The target is EKC/KEOPS complex subunit cgi121 from Schizosaccharomyces pombe.

Target sequence: MILPLFPETQVHVFVYENVSNCAAIHEQLISQNPIYDYAFLDAATILYKKQVYSAIIRALEDRRDEQMKTKTIHSEVILSLSPKTEISSAFRQFSMTKKSKNIVVVKIDSKLTEEEEFERLDKLVEGNRVEFSDEELQKLIDFKVLKKNYKLDPSTLENPLASILSSIALRGYS

Starting nanobody, numbered sequentially along the chain: DVQLVESGGGLVQAGGSLRLSCAASGFTFSSYAMYWGRQAPGKGREWVSGISWRGGSTAYASSVKGRFTISRDNAKNTLYLQMNNLKPEDTALYYCAAGLWPYSTDEADYDYWGQGTQVTVSS

The two are predicted to dock like this:
Amino acid sequence: MILPLFPETQVHVFVYENVSNCAAIHEQLISQNPIYDYAFLDAATILYKKQVYSAIIRALEDRRDEQMKTKTIHSEVILSLSPKTEISSAFRQFSMTKKSKNIVVVKIDSKLTEEEEFERLDKLVEGNRVEFSDEELQKLIDFKVLKKNYKLDPSTLENPLASILSSIALRGYS
Amino acid sequence: DVQLVESGGGLVQAGGSLRLSCAASGFTFSSYAMYWGRQAPGKGREWVSGISWRGGSTAYASSVKGRFTISRDNAKNTLYLQMNNLKPEDTALYYCAAGLWPYSTDEADYDYWGQGTQVTVSS
Repeated sequence: MILPLFPETQVHVFVYENVSNCAAIHEQLISQNPIYDYAFLDAATILYKKQVYSAIIRALEDRRDEQMKTKTIHSEVILSLSPKTEISSAFRQFSMTKKSKNIVVVKIDSKLTEEEEFERLDKLVEGNRVEFSDEELQKLIDFKVLKKNYKLDPSTLENPLASILSSIALRGYS
Repeated sequence: DVQLVESGGGLVQAGGSLRLSCAASGFTFSSYAMYWGRQAPGKGREWVSGISWRGGSTAYASSVKGRFTISRDNAKNTLYLQMNNLKPEDTALYYCAAGLWPYSTDEADYDYWGQGTQVTVSS
């Protein structure tokens, strides 16, 4: 996929359910194994495609403006999901953990087609790929977690999209 | 109340220039991607240009690339379109729009629209 604002940056997003090897993936991420150079997100924290795309675009803009806070673009995506600037908080709240069951996986700066990137990723993730869509994400979300992560109250829970996207856009500027 | 108010349209001869402005109020301007669209008489709406919330990223329709420049001033809550080397086919009602992130060329994703300002380019 090509984002209109970043036409030379190829991005792929994959969703897996019922992942059995998150602990093994987590160990590879800690070891900084370059084969695992993706952003691995806990799907329990992701409700919308626009949530993921907003974090990606924010990370890419911060890279272009030399304002990244983390060492890689993929770790910057994880930070960019958070309404707060603290790196450890963002990773705790949004990263895949050893106990995660469903994940969203982001590849930025891919040199591969979506099919080729999927074939590579599918060797690493033991789970079932589902479509990256609001319909599928809605099945995997934990609304209790979403509410806590974005401090949603009853007035925003009916349509949380605007509140979530504003939080991502305004981090560090409010 | 959300308002997007365009200004700066008018009649100009081919090869001339115009600068459009869009004044925004009633929402947090800096959290929105902003867009220019146009509608020529008897035709559908055409996406013209877009700009990210902080202005760091811009995109243009191929028909205007190199001639038009989108910009924004978040301190003034104002969006601009500088139009150079205007052609008769640029004649249209020009309107601004705002959409919460992420950036989209699909008007179904936009939240707010202005009423537009007429640009007429004579040959």

Nothing here is measured in a lab: every structure and every effect is a computer prediction.

Round 1 makes the replacement W101Y in the binder's CDR3, and the variant is predicted to bind more tightly than the starting design. The start has no reliable placement on the target, so we cannot say what the tryptophan does. The tyrosine rests against target K50 and Y53, which suggests that a smaller aromatic ring fits this helical surface more easily. This variant becomes the parent, the design on which the next replacements are made.

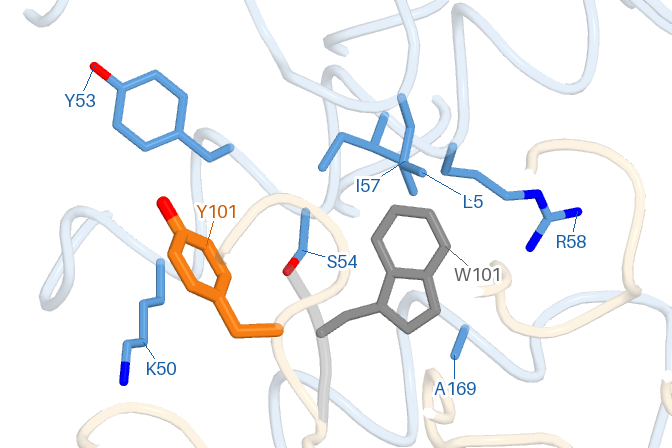
W101Y beside target residues including K50, Y53 and I57, with the old side chain in gray, the new one in orange and the target in blue. In every panel, a dashed line is a polar contact in that particular model; the text follows the consensus of the predictions, so the two can differ.

Round 2 pairs R54F with G56D in CDR2, a combination that impairs predicted binding. In the parent, binder R54 forms a salt bridge with target E61, hydrogen bonds to the backbone of A169 and leans on Y173, despite the like charge of R58 nearby. The backbone of binder G56 hydrogen bonds to target R64. The variant has no dependable pose. Phenylalanine cannot make arginine's polar bonds, and aspartate may be unwelcome near the target's acidic residues, but the two effects cannot be separated. The parent stays.

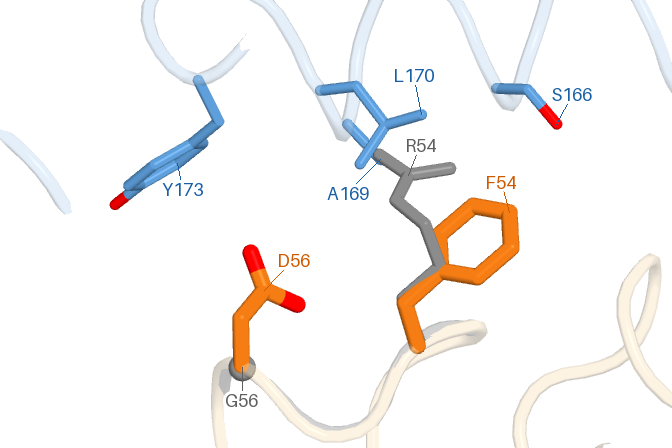
R54F and G56D, with the old binder laid onto the new pose, near target S166, A169, L170 and Y173.

Round 3 tries Y101F and A108R in CDR3, and the modelled affinity seems slightly higher than the parent's. F101 touches target K50 and Y53 just as the tyrosine does, so the hydroxyl looks dispensable. Position 108 makes no lasting contact with either side chain, and elsewhere binder Y103 loses its packing against target I57. These contacts do not explain the small gain. Both replacements carry forward.

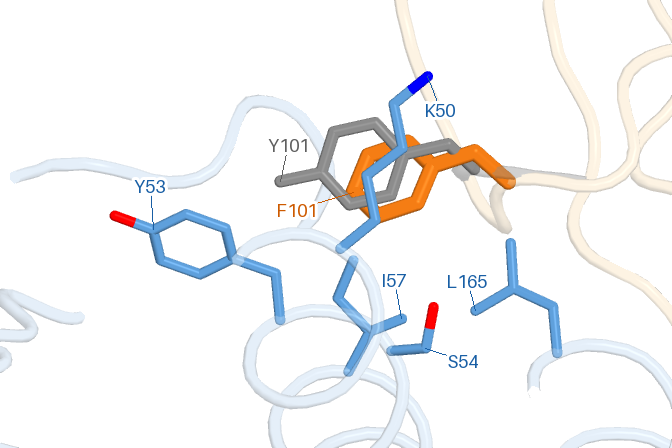
Y101F with target K50, Y53, S54, I57 and L165.

In round 4, A59V in CDR2 comes with R108A, and computed binding moves neither up nor down to any real degree. Binder A59 only grazes target L5, whereas valine sits properly against it. Position 108 remains out of steady contact. A little extra hydrophobic packing brings no net benefit in this pairing, and the parent is kept.

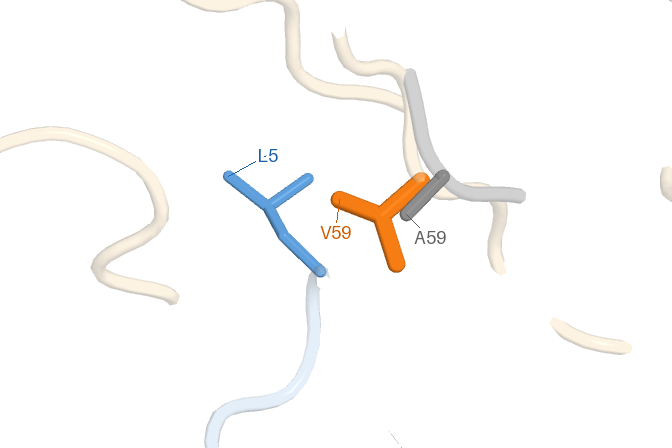
A59V next to target L5.

Round 5 tests R108Y alone, and this variant is expected to bind less tightly than the parent. Neither arginine nor tyrosine holds a contact with the target, so the contacts leave the loss unexplained. Evidently a position can affect the prediction without being part of the interface. R108 stays.

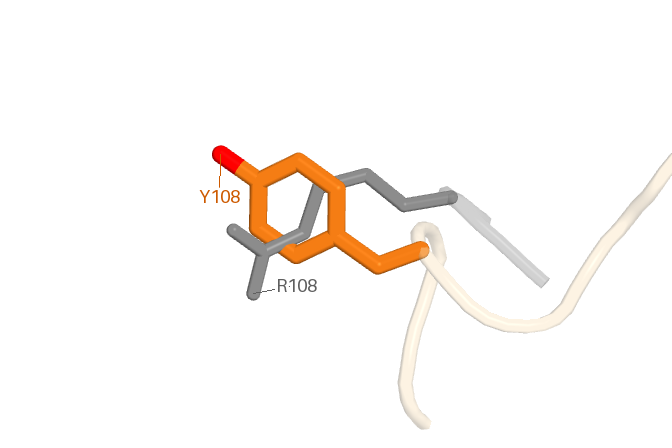
R108Y, with no target residue close enough to draw.

Round 6 combines A33P in CDR1 with R108A, and the pair badly impairs modelled binding. Neither position steadily touches the target in the parent, yet the variant can no longer be placed with confidence. Because R108A is tolerated in round 4, suspicion falls on the proline. It restricts the backbone and lacks an amide hydrogen, so it could distort the support for the binding loops. The variant is dropped.

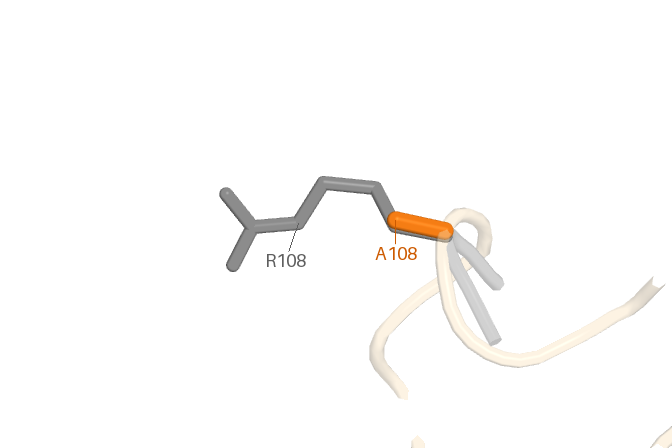
R108A, with the old binder laid onto the new pose and no target residue within drawing range.

Round 7 brings S31V in CDR1 together with R108A, and predicted affinity appears about the same as the parent's. Serine and valine both lie against target S166 and L170, while position 108 again has no steady partner. The serine hydroxyl seems unnecessary here, and a branched side chain offers no evident advantage. The parent is unchanged.

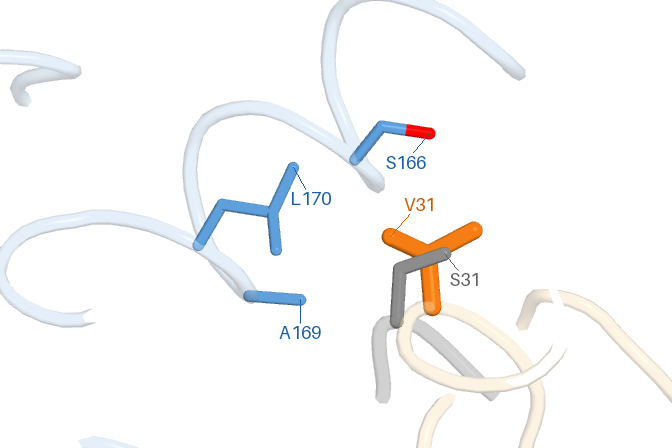
S31V beside target S166, A169 and L170.

Round 8 makes A59L and R108A, and by the model's estimate binding moves slightly downward. Leucine reaches target P4 and L5, where alanine only brushes L5. Other contacts shift too. Binder S52 loses its hydrogen bond to target E61, and binder R54 loses its salt bridge to the same residue. Binder Y103 leaves target P4, packs against I57 and hydrogen bonds to E61. The rearrangement around E61 may cost more than the new packing returns, and neither replacement is kept.

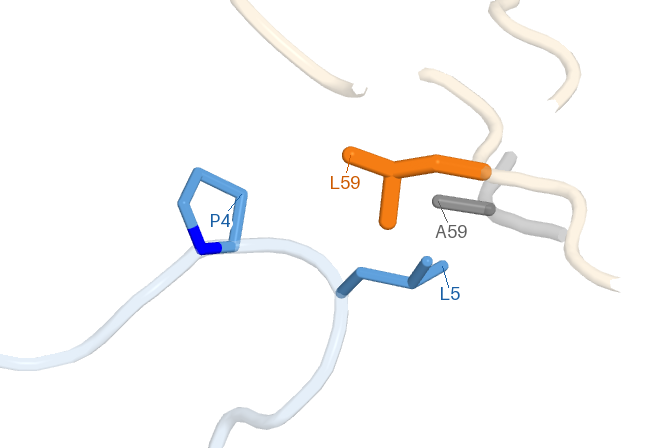
A59L with target P4 and L5.

Round 9 introduces S52T, G56R and A59L, all in CDR2, and the variant is predicted to bind far more tightly than the parent. T52 keeps serine's hydrogen bond to target E61 and adds packing against it, while L59 settles on target P4.

The contacts change most at position 56. Glycine offers only a backbone hydrogen bond to target R64. Arginine retains that, lies along E61 and D65, forms salt bridges with D62 and D65, and hydrogen bonds to Q67 and the backbone of E61. A long, positive side chain plausibly suits this acidic patch well enough to offset the like charge of R64. Still, no variant isolates it, so the gain belongs to the trio, and all three carry forward.

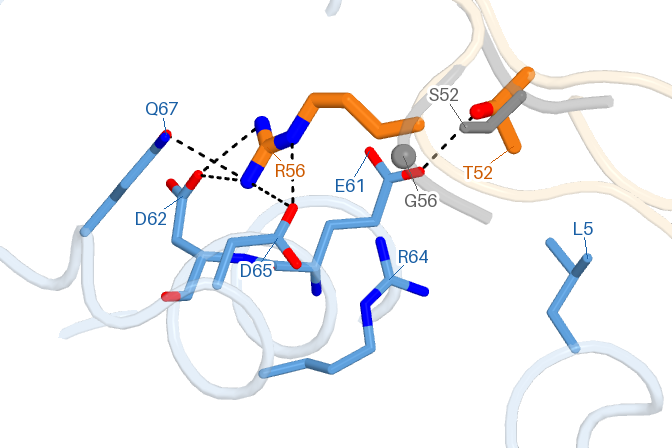
G56R and S52T among target residues including E61, D62, R64, D65 and Q67.

Round 10 changes CDR1 with S31A and CDR3 with G99A, Y103F and R108S, a set that improves predicted binding. A31 preserves the packing against target S166 and L170. Positions 99 and 108 have no stable contact before or after. Binder Y103 touches target L3, P4, L5 and I57 in the parent, while F103 keeps only L5. Removing hydroxyls beside leucines could make these surfaces easier to bury, but the contacts themselves do not account for the gain. All four replacements enter the parent.

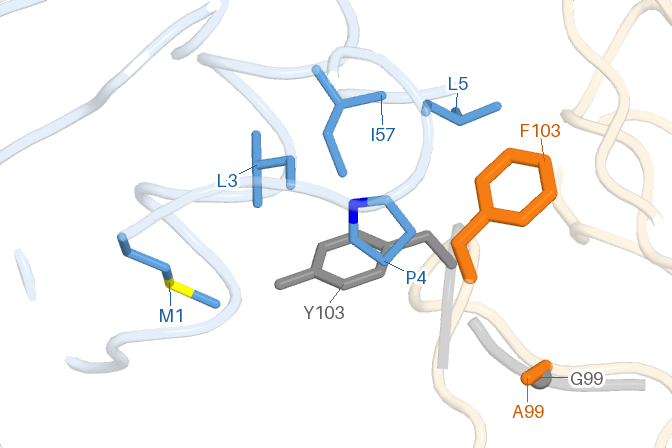
Y103F and G99A with target M1, L3, P4, L5 and I57.

Round 11 tries G55S in CDR2 with A99G in CDR3, and the computed affinity looks lower than the parent's. Neither position engages the target steadily in either design. Elsewhere, binder W53 loses contact with target I57, while binder P102 and T105 gain contacts with target S54 and P4, respectively. Adding or removing glycine changes the shapes a backbone can adopt, so the effect may be indirect. The parent stands.

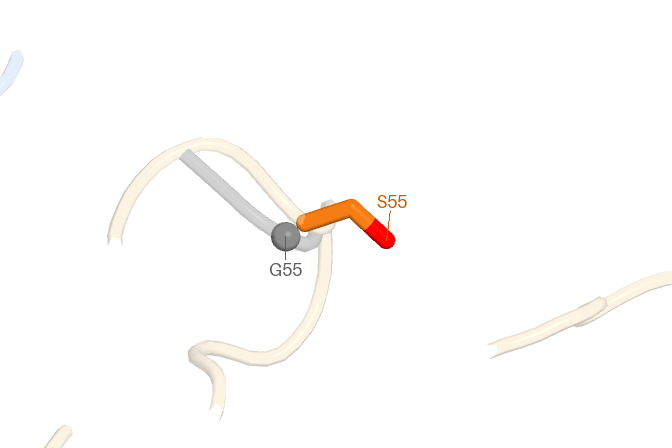
G55S, with no target residue near enough to show.

Round 12 makes R54I and S57Y in CDR2 and F103L in CDR3, and modelled binding moves sharply downward. In the parent, R54 hydrogen bonds to the backbone of target A169 and rests on Y173. Binder S57 touches target L5 and hydrogen bonds to E61 and R64, and binder F103 also meets L5. The variant finds no trustworthy pose. Isoleucine lacks arginine's reach and polar tip, tyrosine may crowd the serine's site, and leucine gives up an aromatic ring. Any of these could contribute, and all are discarded.

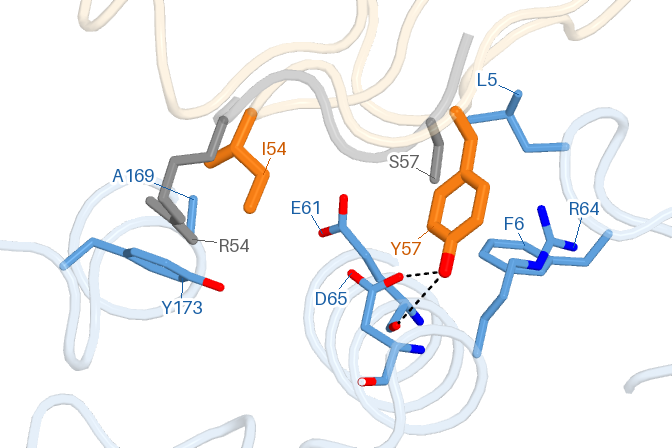
S57Y and R54I with target residues including L5, E61, R64, A169 and Y173.

Round 13 tests D109Q in CDR3, and the variant is expected to bind about as tightly as the parent. Aspartate's salt bridge with target K50 becomes a hydrogen bond from glutamine. Binder W53 also picks up target S54, and binder R54 is no longer close to the positive target R58. A neutral polar partner appears to serve K50 about as well as a charged one. The parent keeps D109.

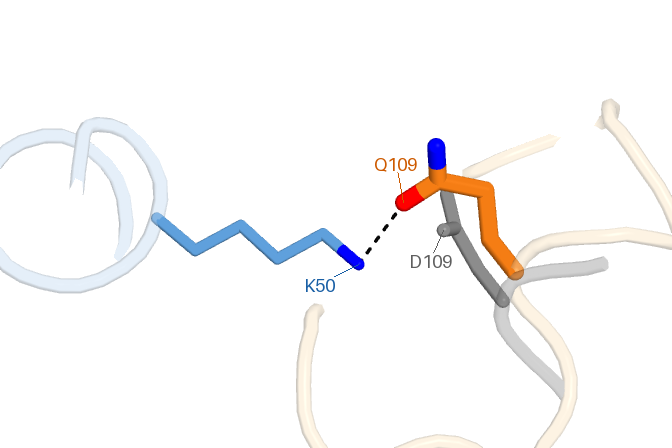
D109Q next to target K50.

Round 14 pairs G50A in CDR2 with A99G, which leaves predicted binding essentially where it is. Neither position has a persistent target contact. As in round 11, binder P102 gains target S54 and binder W53 loses target I57. That shift may therefore follow the shared A99G, and it does not by itself seem costly. G55S becomes the likelier cause of the earlier loss, although it is never tested alone. The parent is retained.

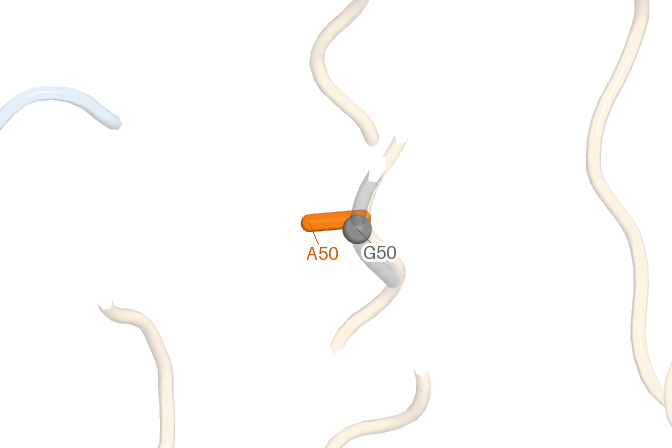
G50A, with no target residue close enough to appear.

The best design overall is the one from round 10. It carries S31A, S52T, G56R, A59L, G99A, W101F, Y103F and A108S relative to the start, has a confidently modelled interface, and is predicted to bind far better.

Final sequence: DVQLVESGGGLVQAGGSLRLSCAASGFTFSAYAMYWGRQAPGKGREWVSGITWRGRSTLYASSVKGRFTISRDNAKNTLYLQMNNLKPEDTALYYCAAALFPFSTDESDYDYWGQGTQVTVSS

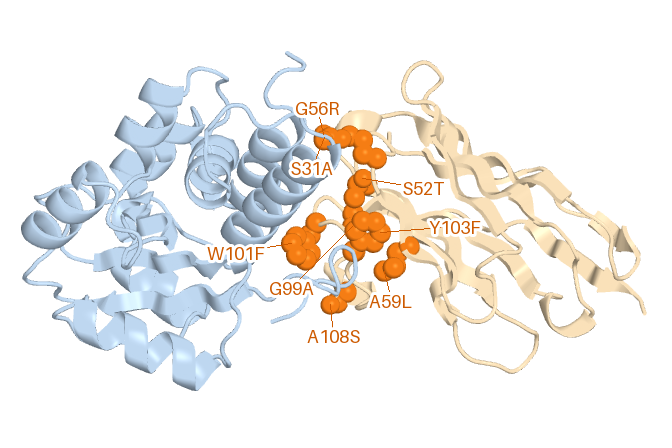
The whole final complex, with the target in pale blue, the binder in pale orange and the side chains that differ from the start as orange spheres.

So what does cgi121 want from a binder? Around target E61, D62, R64 and D65, the predictions favor a polar network from CDR2: small hydroxyl-bearing side chains at 52 and 57, and arginine at 56 to meet the acidic residues. Alongside them, binder W53 covers target I57, R58 and A169, and binder R54 reaches A169 and Y173. Leucine at 59, against target P4, is favored only in the company of T52 and R56.

The rest of the predicted interface is mostly packing. A single aromatic ring at binder 101 suits target K50, Y53 and I57. Binder P102 also meets I57, F103 meets L5, and L100 lies on A162, L165 and S166. In CDR1, T28 and a small residue at 31 cover target L170. At binder 109, either aspartate or glutamine can partner target K50.

The predictions argue against tyrosine at 108 and, with less certainty because they come in combinations, against proline at 33, hydrophobic replacements at 54, serine at 55, an acid at 56 and a bulky ring at 57. They favor keeping the CDR2 polar network intact over simply adding hydrophobic bulk.